Mutating an antibody Fv against a BRCT domain-containing protein

The starting design was an antibody Fv set against a BRCT domain-containing protein from Limosilactobacillus fermentum. Structures and effects on binding all came from computed models of the complex, and nothing was measured. Residues are numbered sequentially along each chain; the binder's are labelled VH or VL.

Target: MKRTGLQLLAFSNEIVLFTGTLTGYTRSEAQQLVLTAGGRVLNYCSSTVTLLVVGVIDKGLFEPPTTHKLTWALTHEIKLIGEAEFKQLIQNS

Starting design: VH: QVQLQESGPGLVKPSETLSLTCTVSGGYDDLYRWSWIRQPPGKGLEWIGYIFNEEVTHYNPSLKSRVTISVDTAKNQFSLNLNSVTAADTAVYYCARLGLPSLKLLSSDGDLAVWGQGTPVTVSS VL: DIVMTQSPLSLPVTPGEPASMSCRSSQSSSRLSGISYLDWYLQKPGQSPQLLIYLASNRLSGVSDRFSGSGSGTNFTLKISRVEAEDVGVYYCMQDGHFTATFGPGTKVDIK

Co-folded model of the target and the binder:
Amino acid sequence: MKRTGLQLLAFSNEIVLFTGTLTGYTRSEAQQLVLTAGGRVLNYCSSTVTLLVVGVIDKGLFEPPTTHKLTWALTHEIKLIGEAEFKQLIQNS
Amino acid sequence: QVQLQESGPGLVKPSETLSLTCTVSGGYDDLYRWSWIRQPPGKGLEWIGYIFNEEVTHYNPSLKSRVTISVDTAKNQFSLNLNSVTAADTAVYYCARLGLPSLKLLSSDGDLAVWGQGTPVTVSS
Amino acid sequence: DIVMTQSPLSLPVTPGEPASMSCRSSQSSSRLSGISYLDWYLQKPGQSPQLLIYLASNRLSGVSDRFSGSGSGTNFTLKISRVEAEDVGVYYCMQDGHFTATFGPGTKVDIK
Repeated sequence: MKRTGLQLLAFSNEIVLFTGTLTGYTRSEAQQLVLTAGGRVLNYCSSTVTLLVVGVIDKGLFEPPTTHKLTWALTHEIKLIGEAEFKQLIQNS
Repeated sequence: QVQLQESGPGLVKPSETLSLTCTVSGGYDDLYRWSWIRQPPGKGLEWIGYIFNEEVTHYNPSLKSRVTISVDTAKNQFSLNLNSVTAADTAVYYCARLGLPSLKLLSSDGDLAVWGQGTPVTVSS
Repeated sequence: DIVMTQSPLSLPVTPGEPASMSCRSSQSSSRLSGISYLDWYLQKPGQSPQLLIYLASNRLSGVSDRFSGSGSGTNFTLKISRVEAEDVGVYYCMQDGHFTATFGPGTKVDIK
């Protein structure tokens, strides 16, 4: 399998943070896919984050929605993608 | 279900501040970009800016030095202040609730953008 | 700064016939061409703009299937399969990268 050599992997040079709930993946699965695709992951806002992946934001009676990460990403102009774009990156890499 | 209505003076003197308010009925929600757009007579739409989550603002670079968008959640209102107006600021002003692009595929039930009716503002001596 | 262009600026149409218009952006809204942050609005005479197509190709709920959007990267197309009198107005594309949004100059559709 050609995963090394002369091509960049889908998440090469990306430090990925997740917010919300992905419908197709557990958080652990999604993070492992990023790692396998050459990226790094964080679990908190940091100036080193390059990409926020946004899943479903639940505003029900449970824990407060994860608007903190969205607000932070918009403030710092962090690149945002949704789950559909995340899937496409993983599948086409 | 969500409805937006602009209000404010229709006539503003040059060099003064244009102040408009948008009243939201059917519920205010922090997961949207509460936005202002304008349209000069006979011209196209010009995006002005938004406020998100009561605190994050982004503005059109050509207007940024003169624009402030704010929210009063107790009144379900958000507002536009545009300083130092000239005749070039004569336009119909729209408020709008715009969804985040990255969320549109996941939760939309067809109400991704809600616009007010627009309010005409003339800048004249 | 993003520059949006639309072509043609004026589009006279005959009811029942197809119509097509284009939108070009000076920069892609995404490096990946799968999903583009490009919306289409219609402003009918005397009305507020209304969203028709979002993310290049998705029709808003309740919009007629006569409308279809396509394209990726920097080039986008809106098509009307059979024009009706109600379709008269100005069609704007808008590119939205989460932080700023930019409207195109509009394509004015009139019955000829």

CDR-H2 lay against a target helix, with VH Phe52 on Leu70 and Leu74, and VH Asn53 hydrogen-bonded to Thr71. CDR-H3 reached the target's Val54 and Ile81, while CDR-L3 covered Leu74, Glu77 and Leu80. CDR-L1 met another helix, at Glu85 and Leu89. This design was the first incumbent, the running best on which each variant was built and against which it was judged.

1. VH Phe52 to Ser was predicted to diminish binding sharply. The phenyl ring had rested on the target's Leu70 and Leu74, and the variant found no reliable pose. A small hydroxyl side chain probably could not cover those leucines.

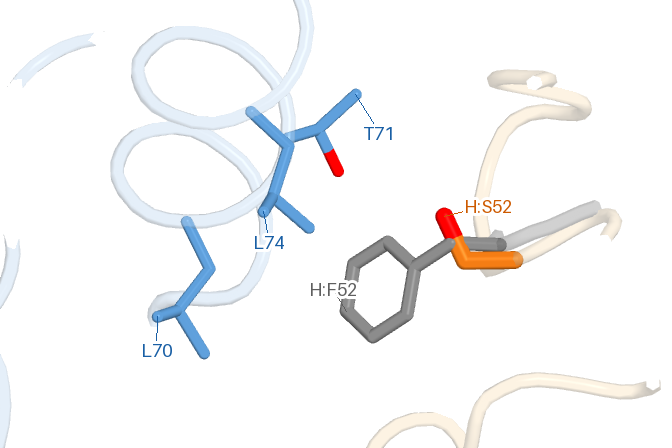
VH Phe52 to Ser, overlaid on the earlier pose, with the old side chain gray, the new one orange and target Leu70, Thr71 and Leu74 blue. Only one of the repeated predictions is pictured each time, with dashes for its possible hydrogen bonds; the text goes by what most predictions agree on, which may be fewer bonds.

2. With VL Leu32 changed to His, the modelled interface deteriorated badly. The leucine had packed against the target's Leu89, whereas the variant could not be placed with confidence. The more polar imidazole was presumably a poor match for that greasy spot.

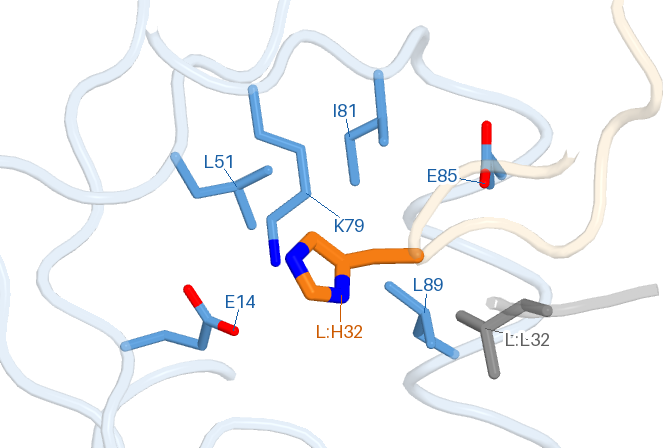
VL Leu32 to His, overlaid on the earlier pose, among target Glu14, Leu51, Lys79, Ile81, Glu85 and Leu89.

3. VH Phe52 to Met together with VL Phe99 to Leu gave a far poorer predicted binder. Both rings had touched the target's Leu74, with VL Phe99 also covering Glu77 and Leu80, and no dependable pose remained. Since both replacements were hydrophobic, shape may have mattered at one or both sites.

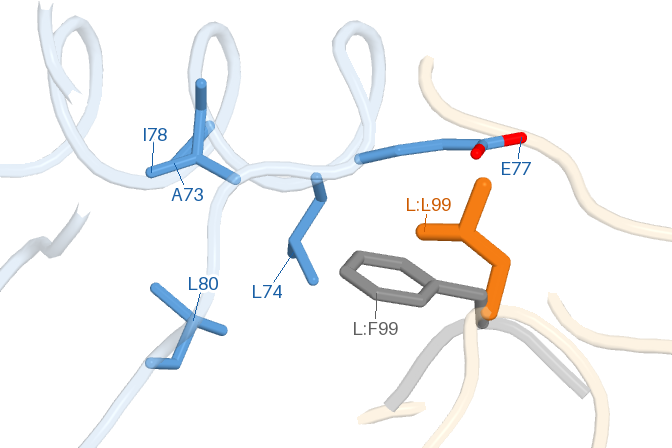
VL Phe99 to Leu, with target Ala73, Leu74, Glu77, Ile78 and Leu80.

4. VL Tyr37 to Leu and VL Phe99 to Thr were, as a pair, strongly disfavored by the calculation. The tyrosine had hydrogen-bonded to the target's Glu85 and Leu80 backbone, which a leucine side chain cannot do, and threonine offered much less surface than the phenyl ring. The pose became uncertain, and either loss could have been responsible.

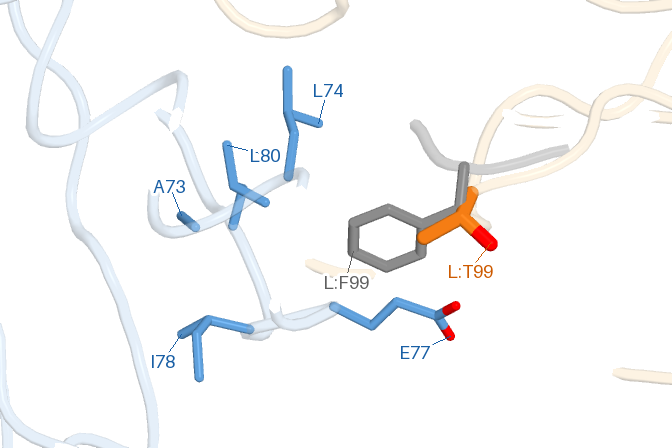
VL Phe99 to Thr, overlaid on the earlier pose, beside target Ala73, Leu74, Glu77, Ile78 and Leu80.

5. VL Ser33 to Phe was predicted to destabilize the complex severely. Both side chains merely grazed the target's Gln88, but VH Leu100 lost its contact with Leu70, and VH Leu106 with Val56. The bulky ring may have shifted the whole Fv while gaining nothing locally.

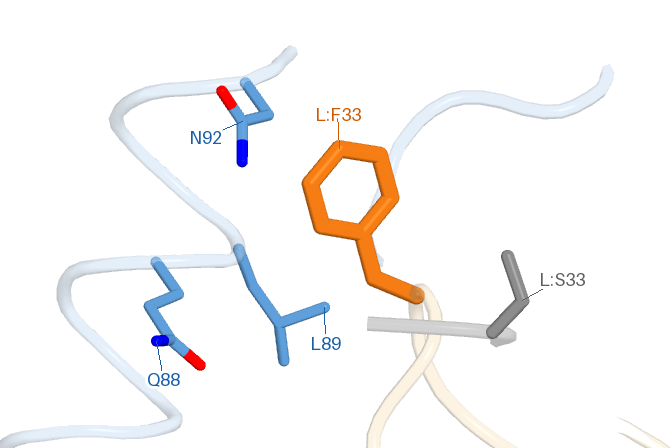
VL Ser33 to Phe, with the old binder overlaid on the new pose, near target Gln88, Leu89 and Asn92.

6. VL Gly97 to Asp was predicted to boost binding, and this variant became the incumbent. Neither residue touched the target consistently, so the contacts did not explain the gain. An effect on the shape of CDR-L3 was one possibility.

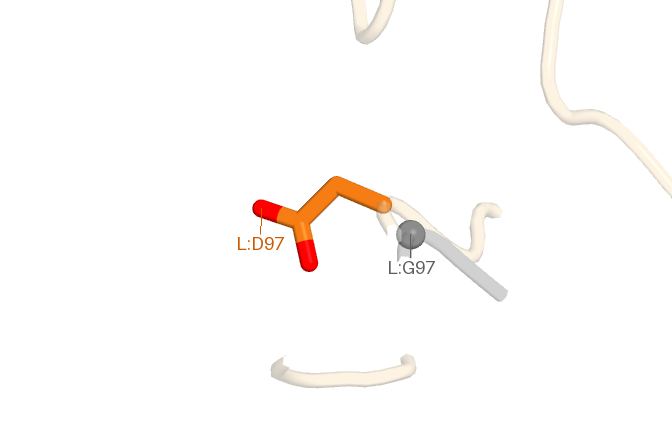
VL Gly97 to Asp, with no target residue near enough to draw.

7. When VH Ser102 went to Gly and VL Ala101 to Ser, the modelled interface improved, and both mutations were carried forward. The old serine had packed on the target's Ile81; the glycine only brushed Gly82. However, VH Leu103 gained Leu80 and Ile81, and VH Leu105 formed a backbone-to-backbone hydrogen bond with Ile57, although VL Gly34 lost its bond to Gln88. Glycine may have let CDR-H3 settle more snugly. VL residue 101 made no steady contact in either form, but its contribution could not be separated out.

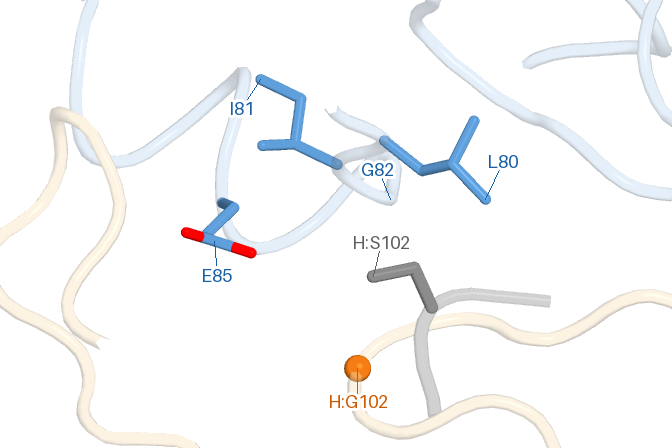
VH Ser102 to Gly, with target Leu80, Ile81, Gly82 and Glu85.

8. VH Ser107 to Asn with VL Arg31 to Tyr left predicted binding about the same, so the incumbent stayed. Where the arginine had skimmed the target, the tyrosine packed against Glu14, Leu51 and Lys79 and hydrogen-bonded to Glu14 and the Thr50 backbone. The VH mutation gave up a faint touch on Val56. More contacts brought no net gain.

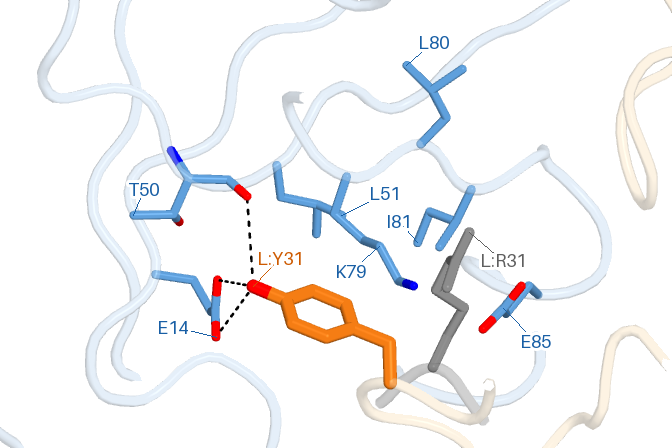
VL Arg31 to Tyr, with target Glu14, Thr50, Leu51, Lys79, Leu80, Ile81 and Glu85.

9. The calculation heavily disfavored VH Tyr50 to Phe combined with VL Phe99 to Lys. The lysine still touched the target's Leu74 and bonded to the His76 backbone, but no longer packed on Glu77. VH residue 50 lost its light touch on Leu74, VH Leu100 also left Leu74, and VH His58 left Glu77. A flexible, charged chain probably replaced the ring poorly, though the missing tyrosine hydroxyl may have mattered too.

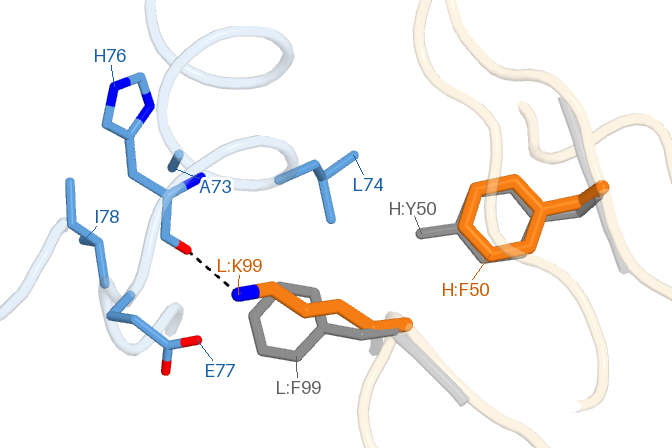
VL Phe99 to Lys and VH Tyr50 to Phe, near target Ala73, Leu74, His76, Glu77 and Ile78.

10. VL Arg31 to Lys made little difference to predicted binding and was not kept. The lysine packed on the target's Ile81, where arginine had only brushed Leu80, Ile81 and Glu85, and VL Leu32 picked up Lys79. With the charge preserved, the guanidinium group appeared dispensable.

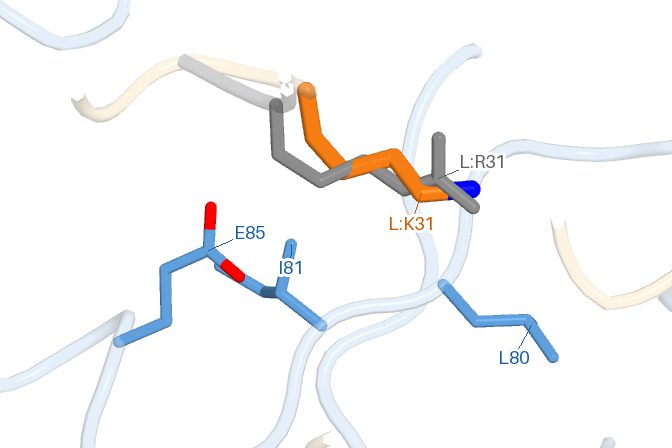
VL Arg31 to Lys, beside target Leu80, Ile81 and Glu85.

11. VH Val56 to Thr plus VL Arg31 to Ser was neither favored nor disfavored by the calculation, and the incumbent held. Valine had packed on the target's Thr71 and Leu74. The similarly shaped threonine kept Leu74 and hydrogen-bonded to Thr75 and the Thr71 backbone, while the serine bonded to Glu85. These bonds may only have repaid the cost of taking polar groups out of water.

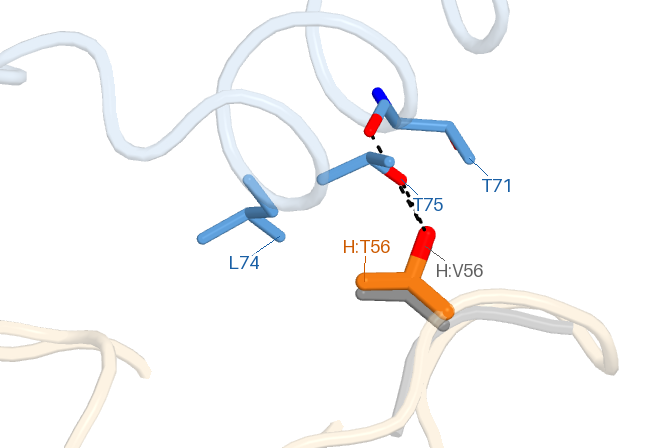
VH Val56 to Thr, against target Thr71, Leu74 and Thr75.

12. VH Tyr50 to Lys and VL Arg31 to Gln produced a much poorer predicted binder. The lysine lost tyrosine's slight contact with the target's Leu74, and the glutamine just grazed Lys79. VH His58 shifted its packing from Glu77 to Leu74, and VH Leu103 lost Leu80. Because VL residue 31 had tolerated other changes, VH Tyr50 seemed the likelier loss, perhaps as a support for its neighbors.

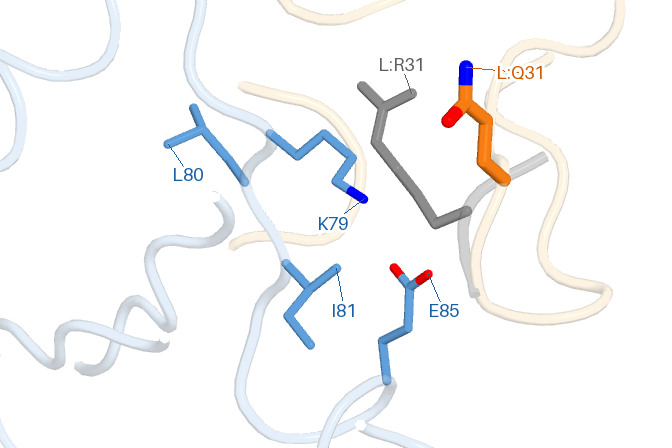
VL Arg31 to Gln, with target Lys79, Leu80, Ile81 and Glu85.

13. After VH Lys104 to Leu and VL Ile35 to Asn, the modelled interface was essentially as good as before, and neither was adopted. VH residue 104 stayed at the fringe, near the target's Gly55 and Val56. The asparagine exchanged isoleucine's packing on Glu85 and Gln88 for a hydrogen bond to Gln88, apparently an even trade on this polar surface.

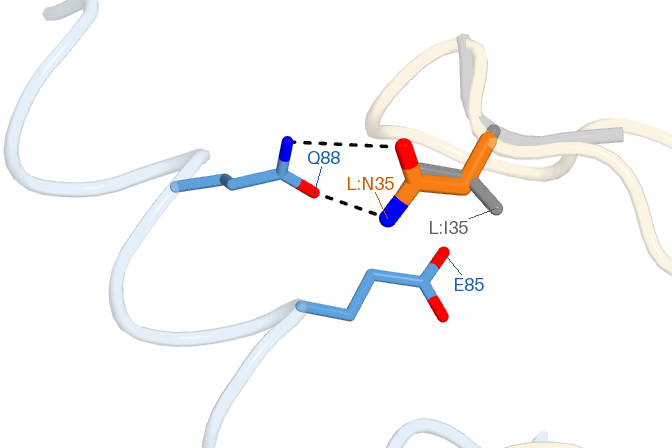
VL Ile35 to Asn, beside target Glu85 and Gln88.

14. VH Leu31 to Asp with VH Gly102 to Ala was predicted to diminish binding. The aspartate lay against the target's Lys59, giving up leucine's packing on Ile57. Alanine touched Leu80 and Ile81, but VH Leu103 lost both, and VH Leu105 lost its backbone bond to Ile57. Even a methyl group may have unseated CDR-H3, although the aspartate could have shared the blame.

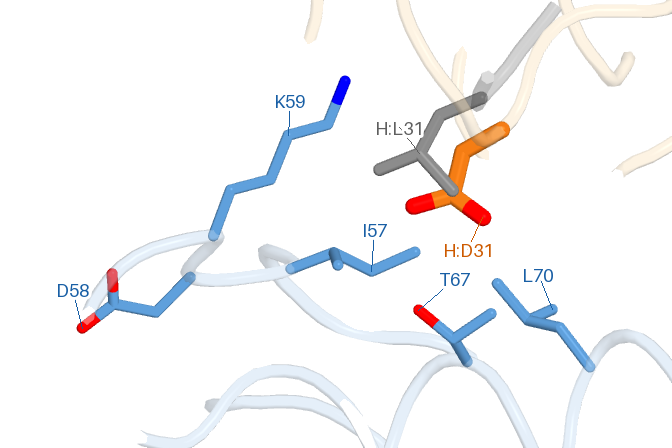
VH Leu31 to Asp, with target Ile57, Asp58, Lys59, Thr67 and Leu70.

15. VH Gly102 to Met and VL His98 to Phe were predicted to destabilize the complex greatly. Methionine spread over the target's Val54, Leu80, Ile81 and Gly82, while VH Leu103 lost Val54 and Leu80, and VH Leu100 lost Leu74. The phenylalanine gave up histidine's packing on Leu80 and only brushed Leu74. Again, a side chain at VH 102 seemed to compete with VH Leu103, though the two mutations were not separated.

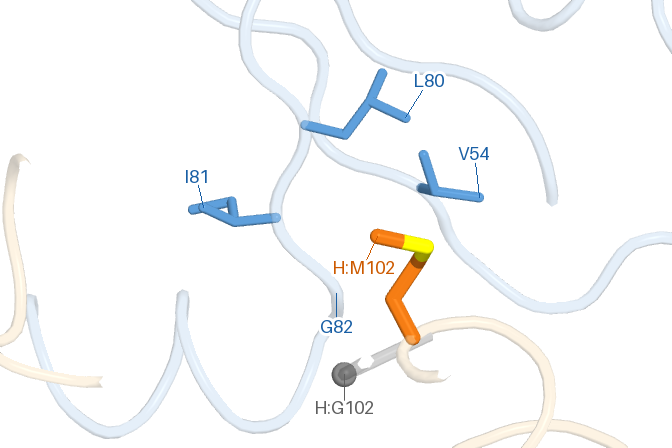
VH Gly102 to Met, against target Val54, Leu80, Ile81 and Gly82.

The overall best was variant 7, carrying VL Gly97 to Asp, VH Ser102 to Gly and VL Ala101 to Ser. It was a far better predicted binder than the start, with a confidently modelled interface.

Final design: VH: QVQLQESGPGLVKPSETLSLTCTVSGGYDDLYRWSWIRQPPGKGLEWIGYIFNEEVTHYNPSLKSRVTISVDTAKNQFSLNLNSVTAADTAVYYCARLGLPGLKLLSSDGDLAVWGQGTPVTVSS VL: DIVMTQSPLSLPVTPGEPASMSCRSSQSSSRLSGISYLDWYLQKPGQSPQLLIYLASNRLSGVSDRFSGSGSGTNFTLKISRVEAEDVGVYYCMQDDHFTSTFGPGTKVDIK

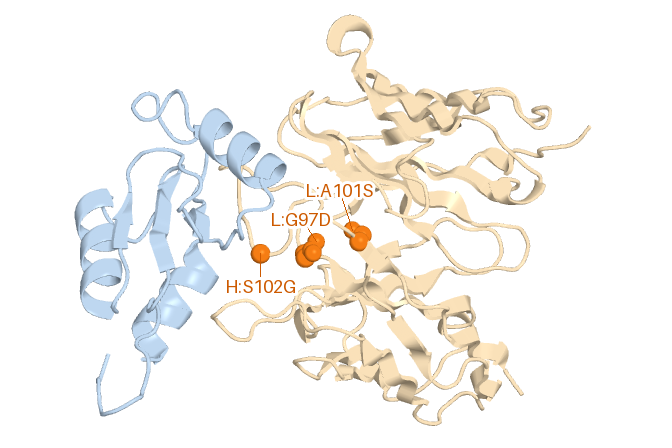
The final complex, with the target pale blue, the binder pale orange and side chains that differ from the start as orange spheres.

What, then, did this target want? The predictions favored aromatic cover around its Leu74, from VH Phe52 and VL Phe99, probably supported by VH Tyr50. They favored leucines on its other hydrophobic patches: VH Leu103 on Val54, Leu80 and Ile81, VH Leu105 on Ile57 and Leu70, and VL Leu32 on Leu51 and Leu89. Glycine at VH 102 appeared to make room for that fit, and aspartate at VL 97 helped without steady contact. The best model also kept hydrogen bonds from VH Asn53 to Thr71, VH His58 to the Leu74 backbone, and VL Ser33 and Tyr37 to Glu85.

The calculations argued against replacing those aromatic rings, putting histidine at VL 32, or adding bulk at VL 33 and probably VH 102. Extra hydrogen bonds from VH 56, VL 31 and VL 35 were tolerated but brought no predicted gain.